User: The target is a DUF3310 domain-containing protein: MSALETQEGGSHYKDLKIQPIEFIHANGIPFAEGSVIKYVTRWRNKNGVADLKKARHFIDLLIELEEKAHG

The starting nanobody, numbered sequentially along its chain, is: QVQLQESGGGLVQPGGSLRLSCAASGFTISDSALSWVRQAPGEGREWVSSIAYKRSKKYYADSVKGRFTIARDNVKNTLYLLMDSLKSDDTAVYYCARFVLEEGELQESWGQGTQVTVSS

Here is the predicted structure of the unmutated complex.
Amino acid sequence: MSALETQEGGSHYKDLKIQPIEFIHANGIPFAEGSVIKYVTRWRNKNGVADLKKARHFIDLLIELEEKAHG
Amino acid sequence: QVQLQESGGGLVQPGGSLRLSCAASGFTISDSALSWVRQAPGEGREWVSSIAYKRSKKYYADSVKGRFTIARDNVKNTLYLLMDSLKSDDTAVYYCARFVLEEGELQESWGQGTQVTVSS
Repeated sequence: MSALETQEGGSHYKDLKIQPIEFIHANGIPFAEGSVIKYVTRWRNKNGVADLKKARHFIDLLIELEEKAHG
Repeated sequence: QVQLQESGGGLVQPGGSLRLSCAASGFTISDSALSWVRQAPGEGREWVSSIAYKRSKKYYADSVKGRFTIARDNVKNTLYLLMDSLKSDDTAVYYCARFVLEEGELQESWGQGTQVTVSS
């Protein structure tokens, strides 16, 4: 992890064994899916239910996109 | 080819207002799901607002609800974010983004961003 590790983007996750941004970046996970992972892993230690609502939004977005593509 | 270009950022005092624009080309915004995402210095990108392709349903993060309004102008093929009652915590680069599934792959298109700075 290069620039993202130095931007303090990972500092609010430092208690985790594997930082979510490390997992997301290493696997090339797109922003929408990565946002679900980010918000679900941090909510208890950051914005609480507000972060769960953000994760829910991105889950709903992904479902909507899938339904459009196959609908 | 899909392109997004943000504009309308600037320096504004707390309590002030700005309107951000995101000019779109290569696709029709009336049938598209679009989002505003912002990135404050030293932070990751944070979701702000979305507008759905069906029925133009609008979604907002709790931190901006009641202060920001997402809208689109189908004639100009442009997405807007109307920002009122701005606070220092709103200081960020604001990006517009389009997400689409094509051939089983999630494709993401981003603009270059526009800086919004809220300071006294």

Reply: Every structure and outcome here is a computed prediction, with no experiment to confirm it.

User: The first trial is Tyr53Ala in CDR2, where the tyrosine rests against target Glu64 and Lys68. How does it fare against its parent, the starting design?

Reply: It is predicted to fare far worse. No reliable binding pose emerges, so the ring may help seat this particular parent, though there are no new contacts to check that against.

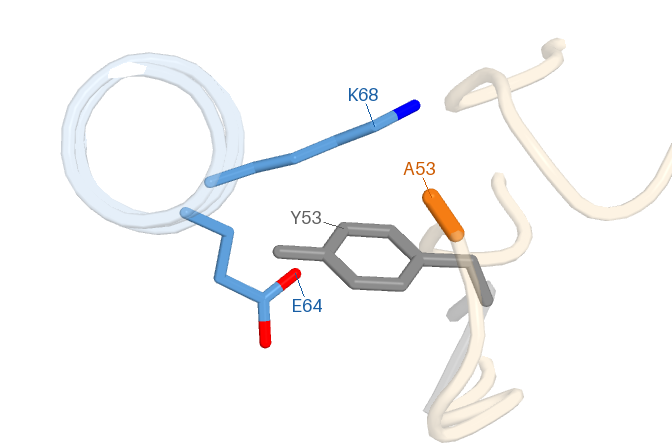
Tyr53Ala is shown with the old side chain in gray, the new one in orange, and target Glu64 and Lys68 in blue. Only one of the repeated predictions is pictured each time, with dashes for its possible hydrogen bonds; the text goes by what most predictions agree on, which may be fewer bonds.

User: Binder Tyr59, also in CDR2, lies against target His57. Is Tyr59Leu expected to keep, gain or lose binding?

Reply: It is expected to lose a great deal, so the parent stays. The binder cannot be placed with confidence. Perhaps leucine is a poor substitute for a flat aromatic face against the histidine.

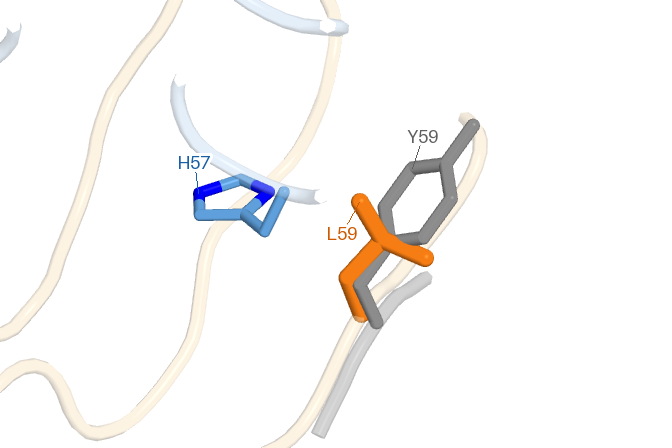
Tyr59Leu is shown beside target His57.

User: In CDR3, Leu106 touches Pro30 in a target loop. What is the verdict on Leu106Thr: tighter, looser or the same?

Reply: Much tighter, by prediction, and this becomes the parent. Thr106 keeps the Pro30 contact and adds a hydrogen bond to target Glu33. Elsewhere, binder Glu43 gains a salt bridge to target Lys46, and some packing shifts. Threonine probably suits this spot by offering a methyl group for packing and a hydroxyl for the carboxylate.

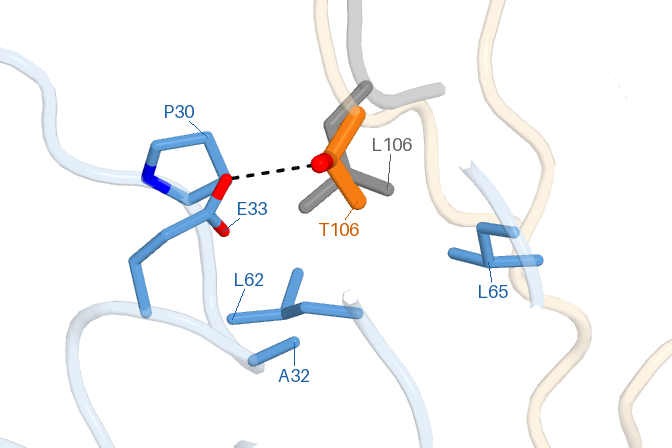
Leu106Thr is shown among target Pro30, Ala32, Glu33, Leu62 and Leu65.

User: Ala52 in CDR2 only grazes target Glu64. What is your best estimate of whether Ala52Pro strengthens, weakens or preserves binding?

Reply: It weakens binding, by this estimate, and is dropped. Proline grazes Glu64 just as alanine does, so the contacts do not explain the loss. Its ring may constrain the loop unfavorably.

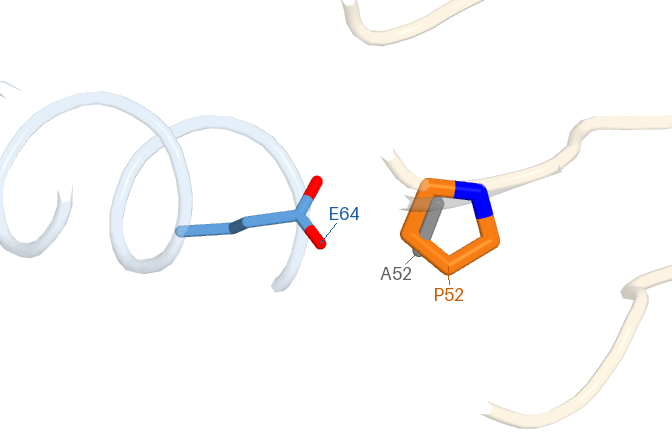
Ala52Pro is shown near target Glu64.

User: Would Ala52Arg, replacing that same lightly touching alanine, help or hurt?

Reply: It is predicted to hurt, so alanine stays. Arg52 reaches target Asp60, Leu61 and Glu64, forming a salt bridge with Glu64. However, binder Glu43 loses its bridge to target Lys46, and binder Ser50 its packing against target His57. Fitting the long, charged side chain may cost more than it returns.

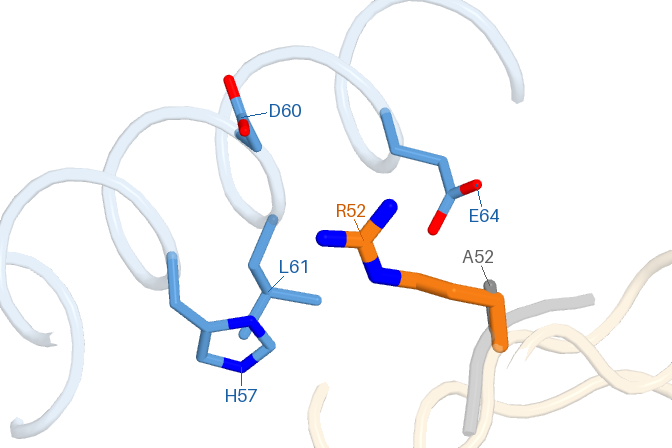
Ala52Arg is shown with target His57, Asp60, Leu61 and Glu64.

User: Binder Asp31 in CDR1 has a backbone hydrogen bond with target Lys68. In CDR3, Leu101 touches target Leu65, Glu66 and Ala69, while Thr106 engages target Pro30 and Glu33. Will Asp31Glu/Leu101Trp/Thr106Lys let the binder engage more strongly?

Reply: No, far less strongly in the prediction, and none of the edits is kept. No dependable pose is found. Tryptophan may crowd the helix, or lysine may spoil the threonine's fit, but the effects cannot be separated.

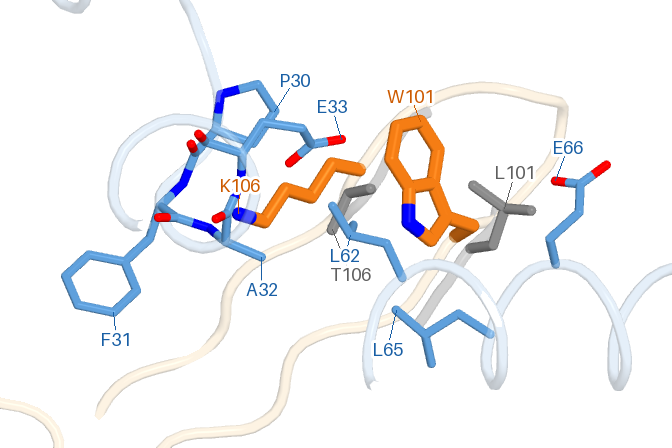
Leu101Trp and Thr106Lys are laid onto the parent's pose near target Pro30, Glu33, Leu65 and Glu66.

User: How does Thr106Ser fare, changing only the threonine that meets target Pro30 and Glu33?

Reply: It is predicted to fare far worse, so threonine stays. The complex has no trustworthy arrangement. Serine retains the hydroxyl but lacks the methyl group, which suggests that this position needs some nonpolar bulk.

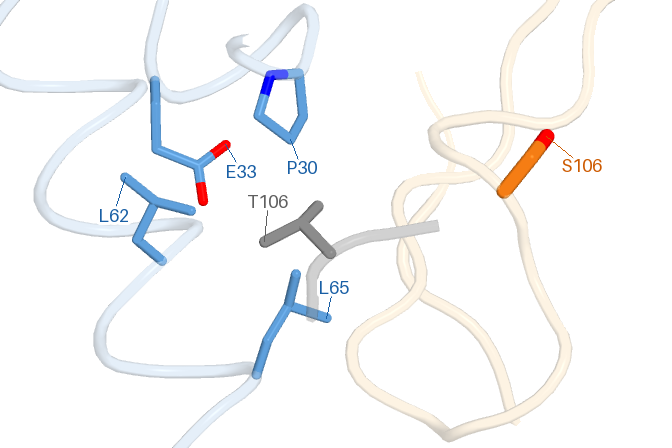
Thr106Ser is laid onto the parent's pose with target Pro30, Glu33, Leu62 and Leu65.

User: Ala33 in CDR1 just brushes target Glu64 and Leu65. Is Ala33Ile expected to keep, gain or lose binding?

Reply: It is expected to keep it, leaving the parent unchanged. Ile33 settles against target Leu61, Glu64 and Leu65, but binder Glu43 loses its salt bridge and binder Ser50 its packing against target His57. The gains and losses may cancel.

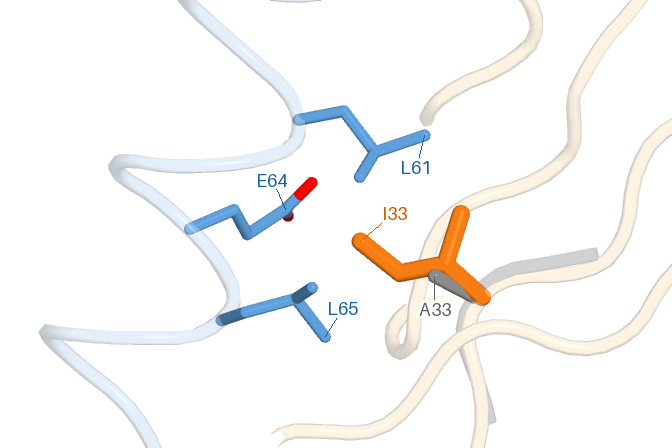
Ala33Ile is shown with target Leu61, Glu64 and Leu65.

User: Back at binder Ala52, with its faint contact to target Glu64, is Ala52Leu tighter, looser or the same?

Reply: Tighter, as modelled, so Leu52 joins Thr106 in the parent. It lies against target Leu61 and Glu64. Binder Lys54 also gains contact with Glu64, and binder Phe99 with target Ala32, while binder Asp31 trades its backbone hydrogen bond to target Lys68 for a salt bridge. A moderately sized hydrophobic side chain probably fills spare room beside the helix.

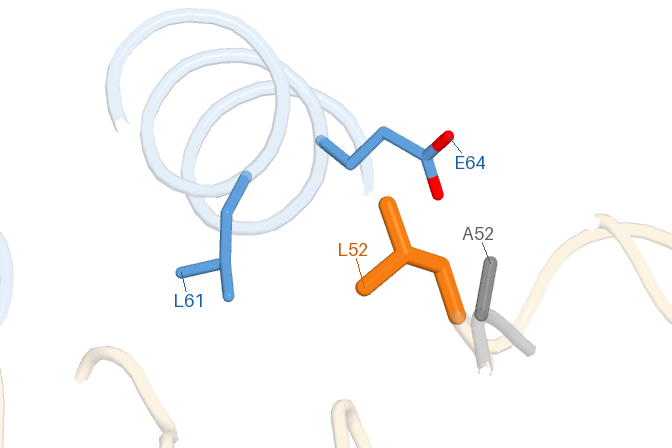
Ala52Leu is shown with target Leu61 and Glu64.

User: Binder Ser50 in CDR2 touches and hydrogen-bonds to target His57. In CDR3, Phe99 contacts target Phe31, Ala32 and Leu61, and Glu108 touches Phe31 and hydrogen-bonds to its backbone. Does Ser50His/Phe99Ile/Glu108Thr strengthen, weaken or preserve binding?

Reply: It weakens binding, by this estimate, and is set aside. His50 touches target His57 and Leu61, Ile99 keeps Phe31 and Leu61 but loses Ala32, and Thr108 still meets Phe31. Both hydrogen bonds vanish, which may matter, although no single edit can be blamed.

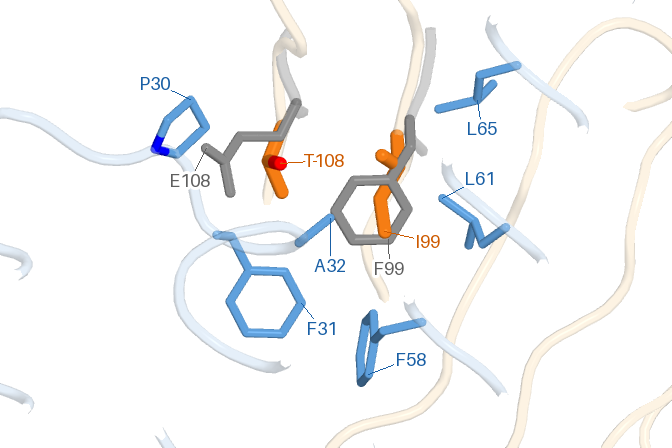
Phe99Ile and Glu108Thr are shown near target Pro30, Phe31, Ala32 and Leu61.

User: Would Ser50Leu alone, replacing the serine bonded to target His57, help or hurt?

Reply: It is predicted to hurt badly, and the parent stands. The binder adopts a different pose, with Leu50 against target Ile21, Glu22 and His25. The original site probably cannot accommodate a larger side chain that offers no hydrogen bond.

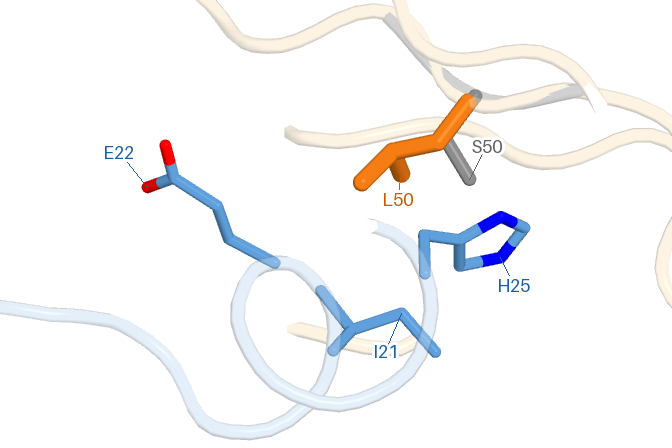
Ser50Leu is shown with target Ile21, Glu22 and His25, with the parent laid onto the new pose.

User: Binder Glu108 meets target Phe31 through packing and a hydrogen bond to its backbone. Will Glu108Met let the binder engage more strongly?

Reply: No, less strongly in the prediction, so glutamate stays. Methionine still touches Phe31 but loses the hydrogen bond, and binder Thr106 loses its packing against target Pro30. The carboxylate likely anchors CDR3 in a way that nonpolar contact cannot.

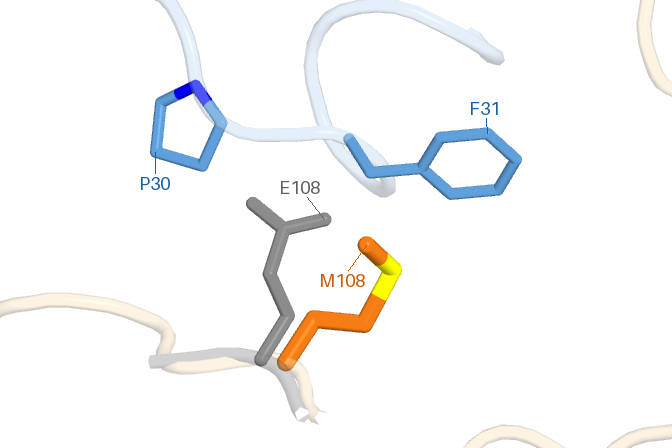
Glu108Met is shown beside target Pro30 and Phe31.

User: Binder Leu52 sits against target Leu61 and Glu64. How does Leu52Gln fare compared with the parent?

Reply: It is predicted to fare far worse, so leucine stays. Gln52 keeps Glu64 but loses Leu61, and the contacts gained elsewhere with leucine disappear too. As the two are similar in size, hydrophobic character seems to be what counts.

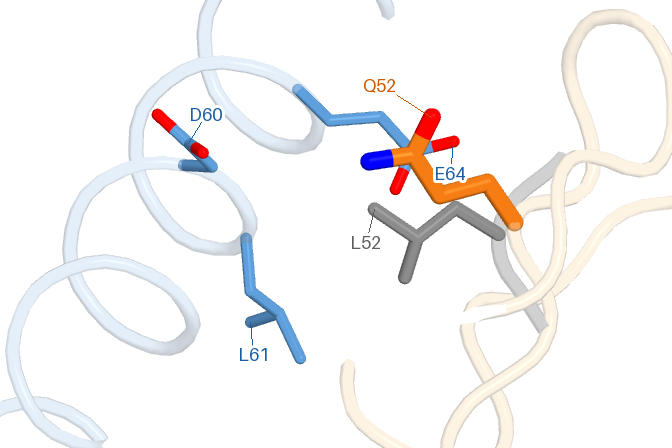
Leu52Gln is shown with target Asp60, Leu61 and Glu64.

User: The binder's Lys54 in CDR2 touches target Glu64 and forms a salt bridge with target Glu67. Is Lys54Arg expected to keep, gain or lose binding?

Reply: It is expected to keep it, and the parent retains lysine. Arginine only skims Glu64 and makes no bridge to Glu67. That bridge may therefore contribute little, as is common for charge pairs exposed to water.

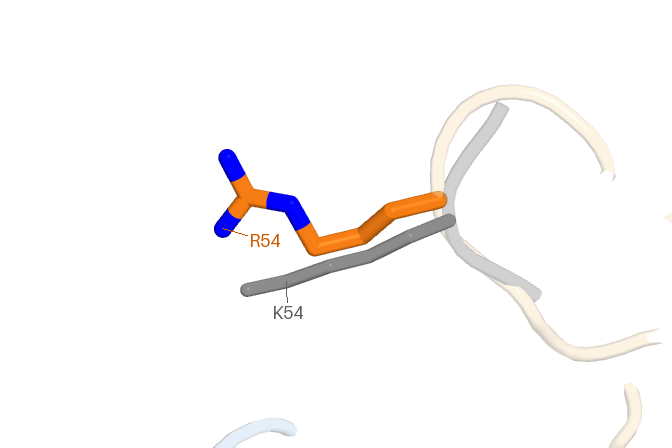
Lys54Arg is shown with the parent laid onto the new pose and no target residue near enough to draw.

User: What is the verdict on Ser50Asp, at the serine that touches and bonds to target His57: tighter, looser or the same?

Reply: Much looser, by prediction, so serine stays. Asp50 keeps both interactions with His57. Binder Phe99 shifts from target Ala32 to Leu65, and binder Glu108 loses its packing against target Phe31. These changes hardly explain so large a loss, but the cost of partly burying a charge might.

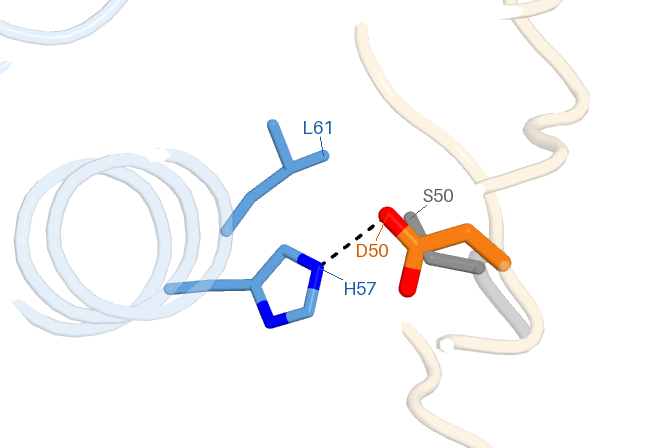
Ser50Asp is shown with target His57 and Leu61.

User: Binder Tyr53 still rests against target Glu64 and Lys68. Does Tyr53Gly strengthen, weaken or preserve binding?

Reply: It preserves binding, by this estimate, and the parent is unchanged. Gly53 scarcely reaches Glu64, and binder Lys54 loses its packing there, while binder Asp31 regains its backbone bond to Lys68. The contrast with Tyr53Ala may mean that Leu52 and Thr106 now make the ring dispensable, or that glycine permits a backbone shape that alanine does not.

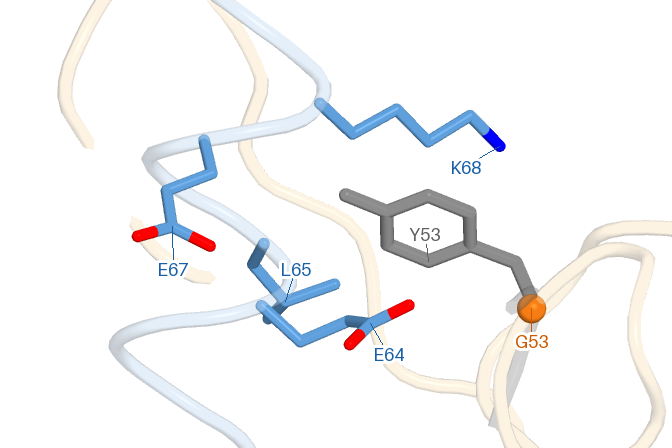
Tyr53Gly is shown with target Glu64, Leu65, Glu67 and Lys68.

User: Binder Tyr53 touches target Glu64 and Lys68, binder Leu101 touches target Leu65, Glu66 and Ala69, and Glu105 in CDR3 has no lasting contact. Would Tyr53Leu/Leu101Met/Glu105Arg help or hurt?

Reply: It is predicted to help, and all three edits enter the parent. Leu53 touches Lys68 and makes a backbone hydrogen bond to Glu64. Met101 keeps Leu65 and Ala69. Arg105 lies against target Pro30 and hydrogen-bonds to the backbone of target Gly28. This added hold on the target loop may contribute, but no edit is tested alone.

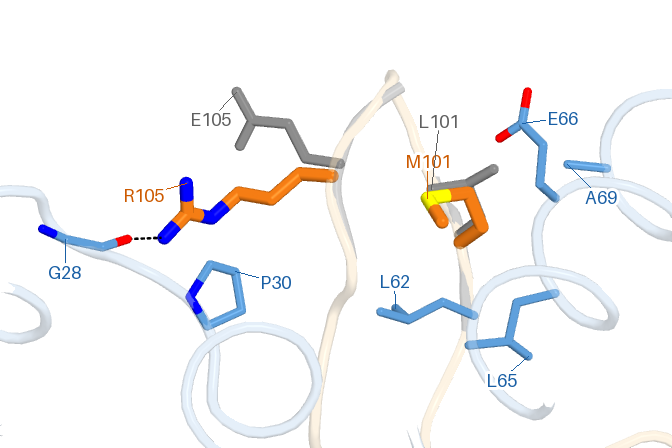
Leu101Met and Glu105Arg are shown near target Gly28, Pro30, Leu65 and Ala69.

User: Binder Ser50 bonds to target His57, and Met101 and Arg105 make the contacts just described. Will Ser50Gly/Met101Val/Arg105Val let the binder engage more strongly?

Reply: No, less strongly in the prediction, so the parent stands. Val101 keeps target Leu65 and Ala69, but Gly50 has no stable contact and Val105 only brushes target Pro30. The missing hydrogen bonds to target His57 and Gly28 are plausible causes, though their effects cannot be told apart.

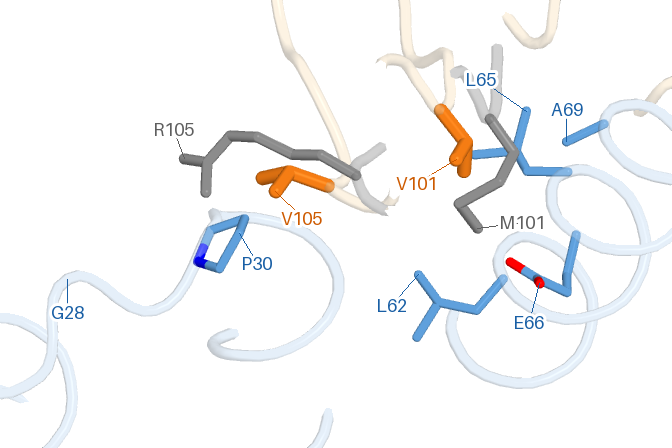
Met101Val and Arg105Val are shown near target Gly28, Pro30, Leu65 and Ala69.

User: Which design is best overall?

Reply: The one carrying Ala52Leu/Tyr53Leu/Leu101Met/Glu105Arg/Leu106Thr, which has a confidently modelled interface and is predicted to bind far better than the start. Its sequence is: QVQLQESGGGLVQPGGSLRLSCAASGFTISDSALSWVRQAPGEGREWVSSILLKRSKKYYADSVKGRFTIARDNVKNTLYLLMDSLKSDDTAVYYCARFVMEEGRTQESWGQGTQVTVSS

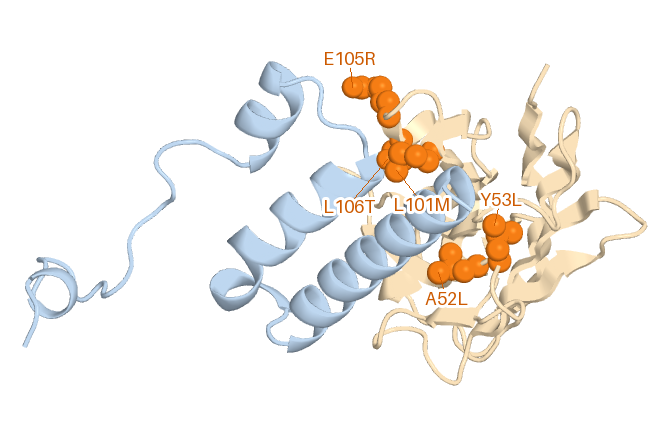
The whole final complex is shown with the target in pale blue, the binder in pale orange, and side chains that differ from the start as orange spheres.

User: What does this target want from a binder?

Reply: The predictions favor nonpolar packing along the target helix from His57 to Ala69, together with hydrogen bonds to the stretch from Gly28 to Glu33.

In the binder, single edits support a small, neutral serine at 50 and a tyrosine at 59, both facing target His57, and a hydrophobic leucine at 52 against target Leu61. In CDR3, they support threonine at 106, which serves both target Pro30 and Glu33, and glutamate at 108 for the backbone of target Phe31. Binder Leu53, Met101 and Arg105 are favored only as a set, while positions 33 and 54 tolerate the edits tried.

The modelled interface also relies on residues never tested alone. Binder Val37, Arg45, Phe99 and Trp110 surround target Phe31, binder Trp47 lies against target Lys54, His57 and Phe58, and binder Glu46 and Asp62 pair with basic target side chains.

The predictions argue against leucine or aspartate at 50, proline or long polar side chains at 52, trimming 106 to serine, and giving up the hydrogen bond at 108. They also caution that extra contacts at one position can come with losses elsewhere.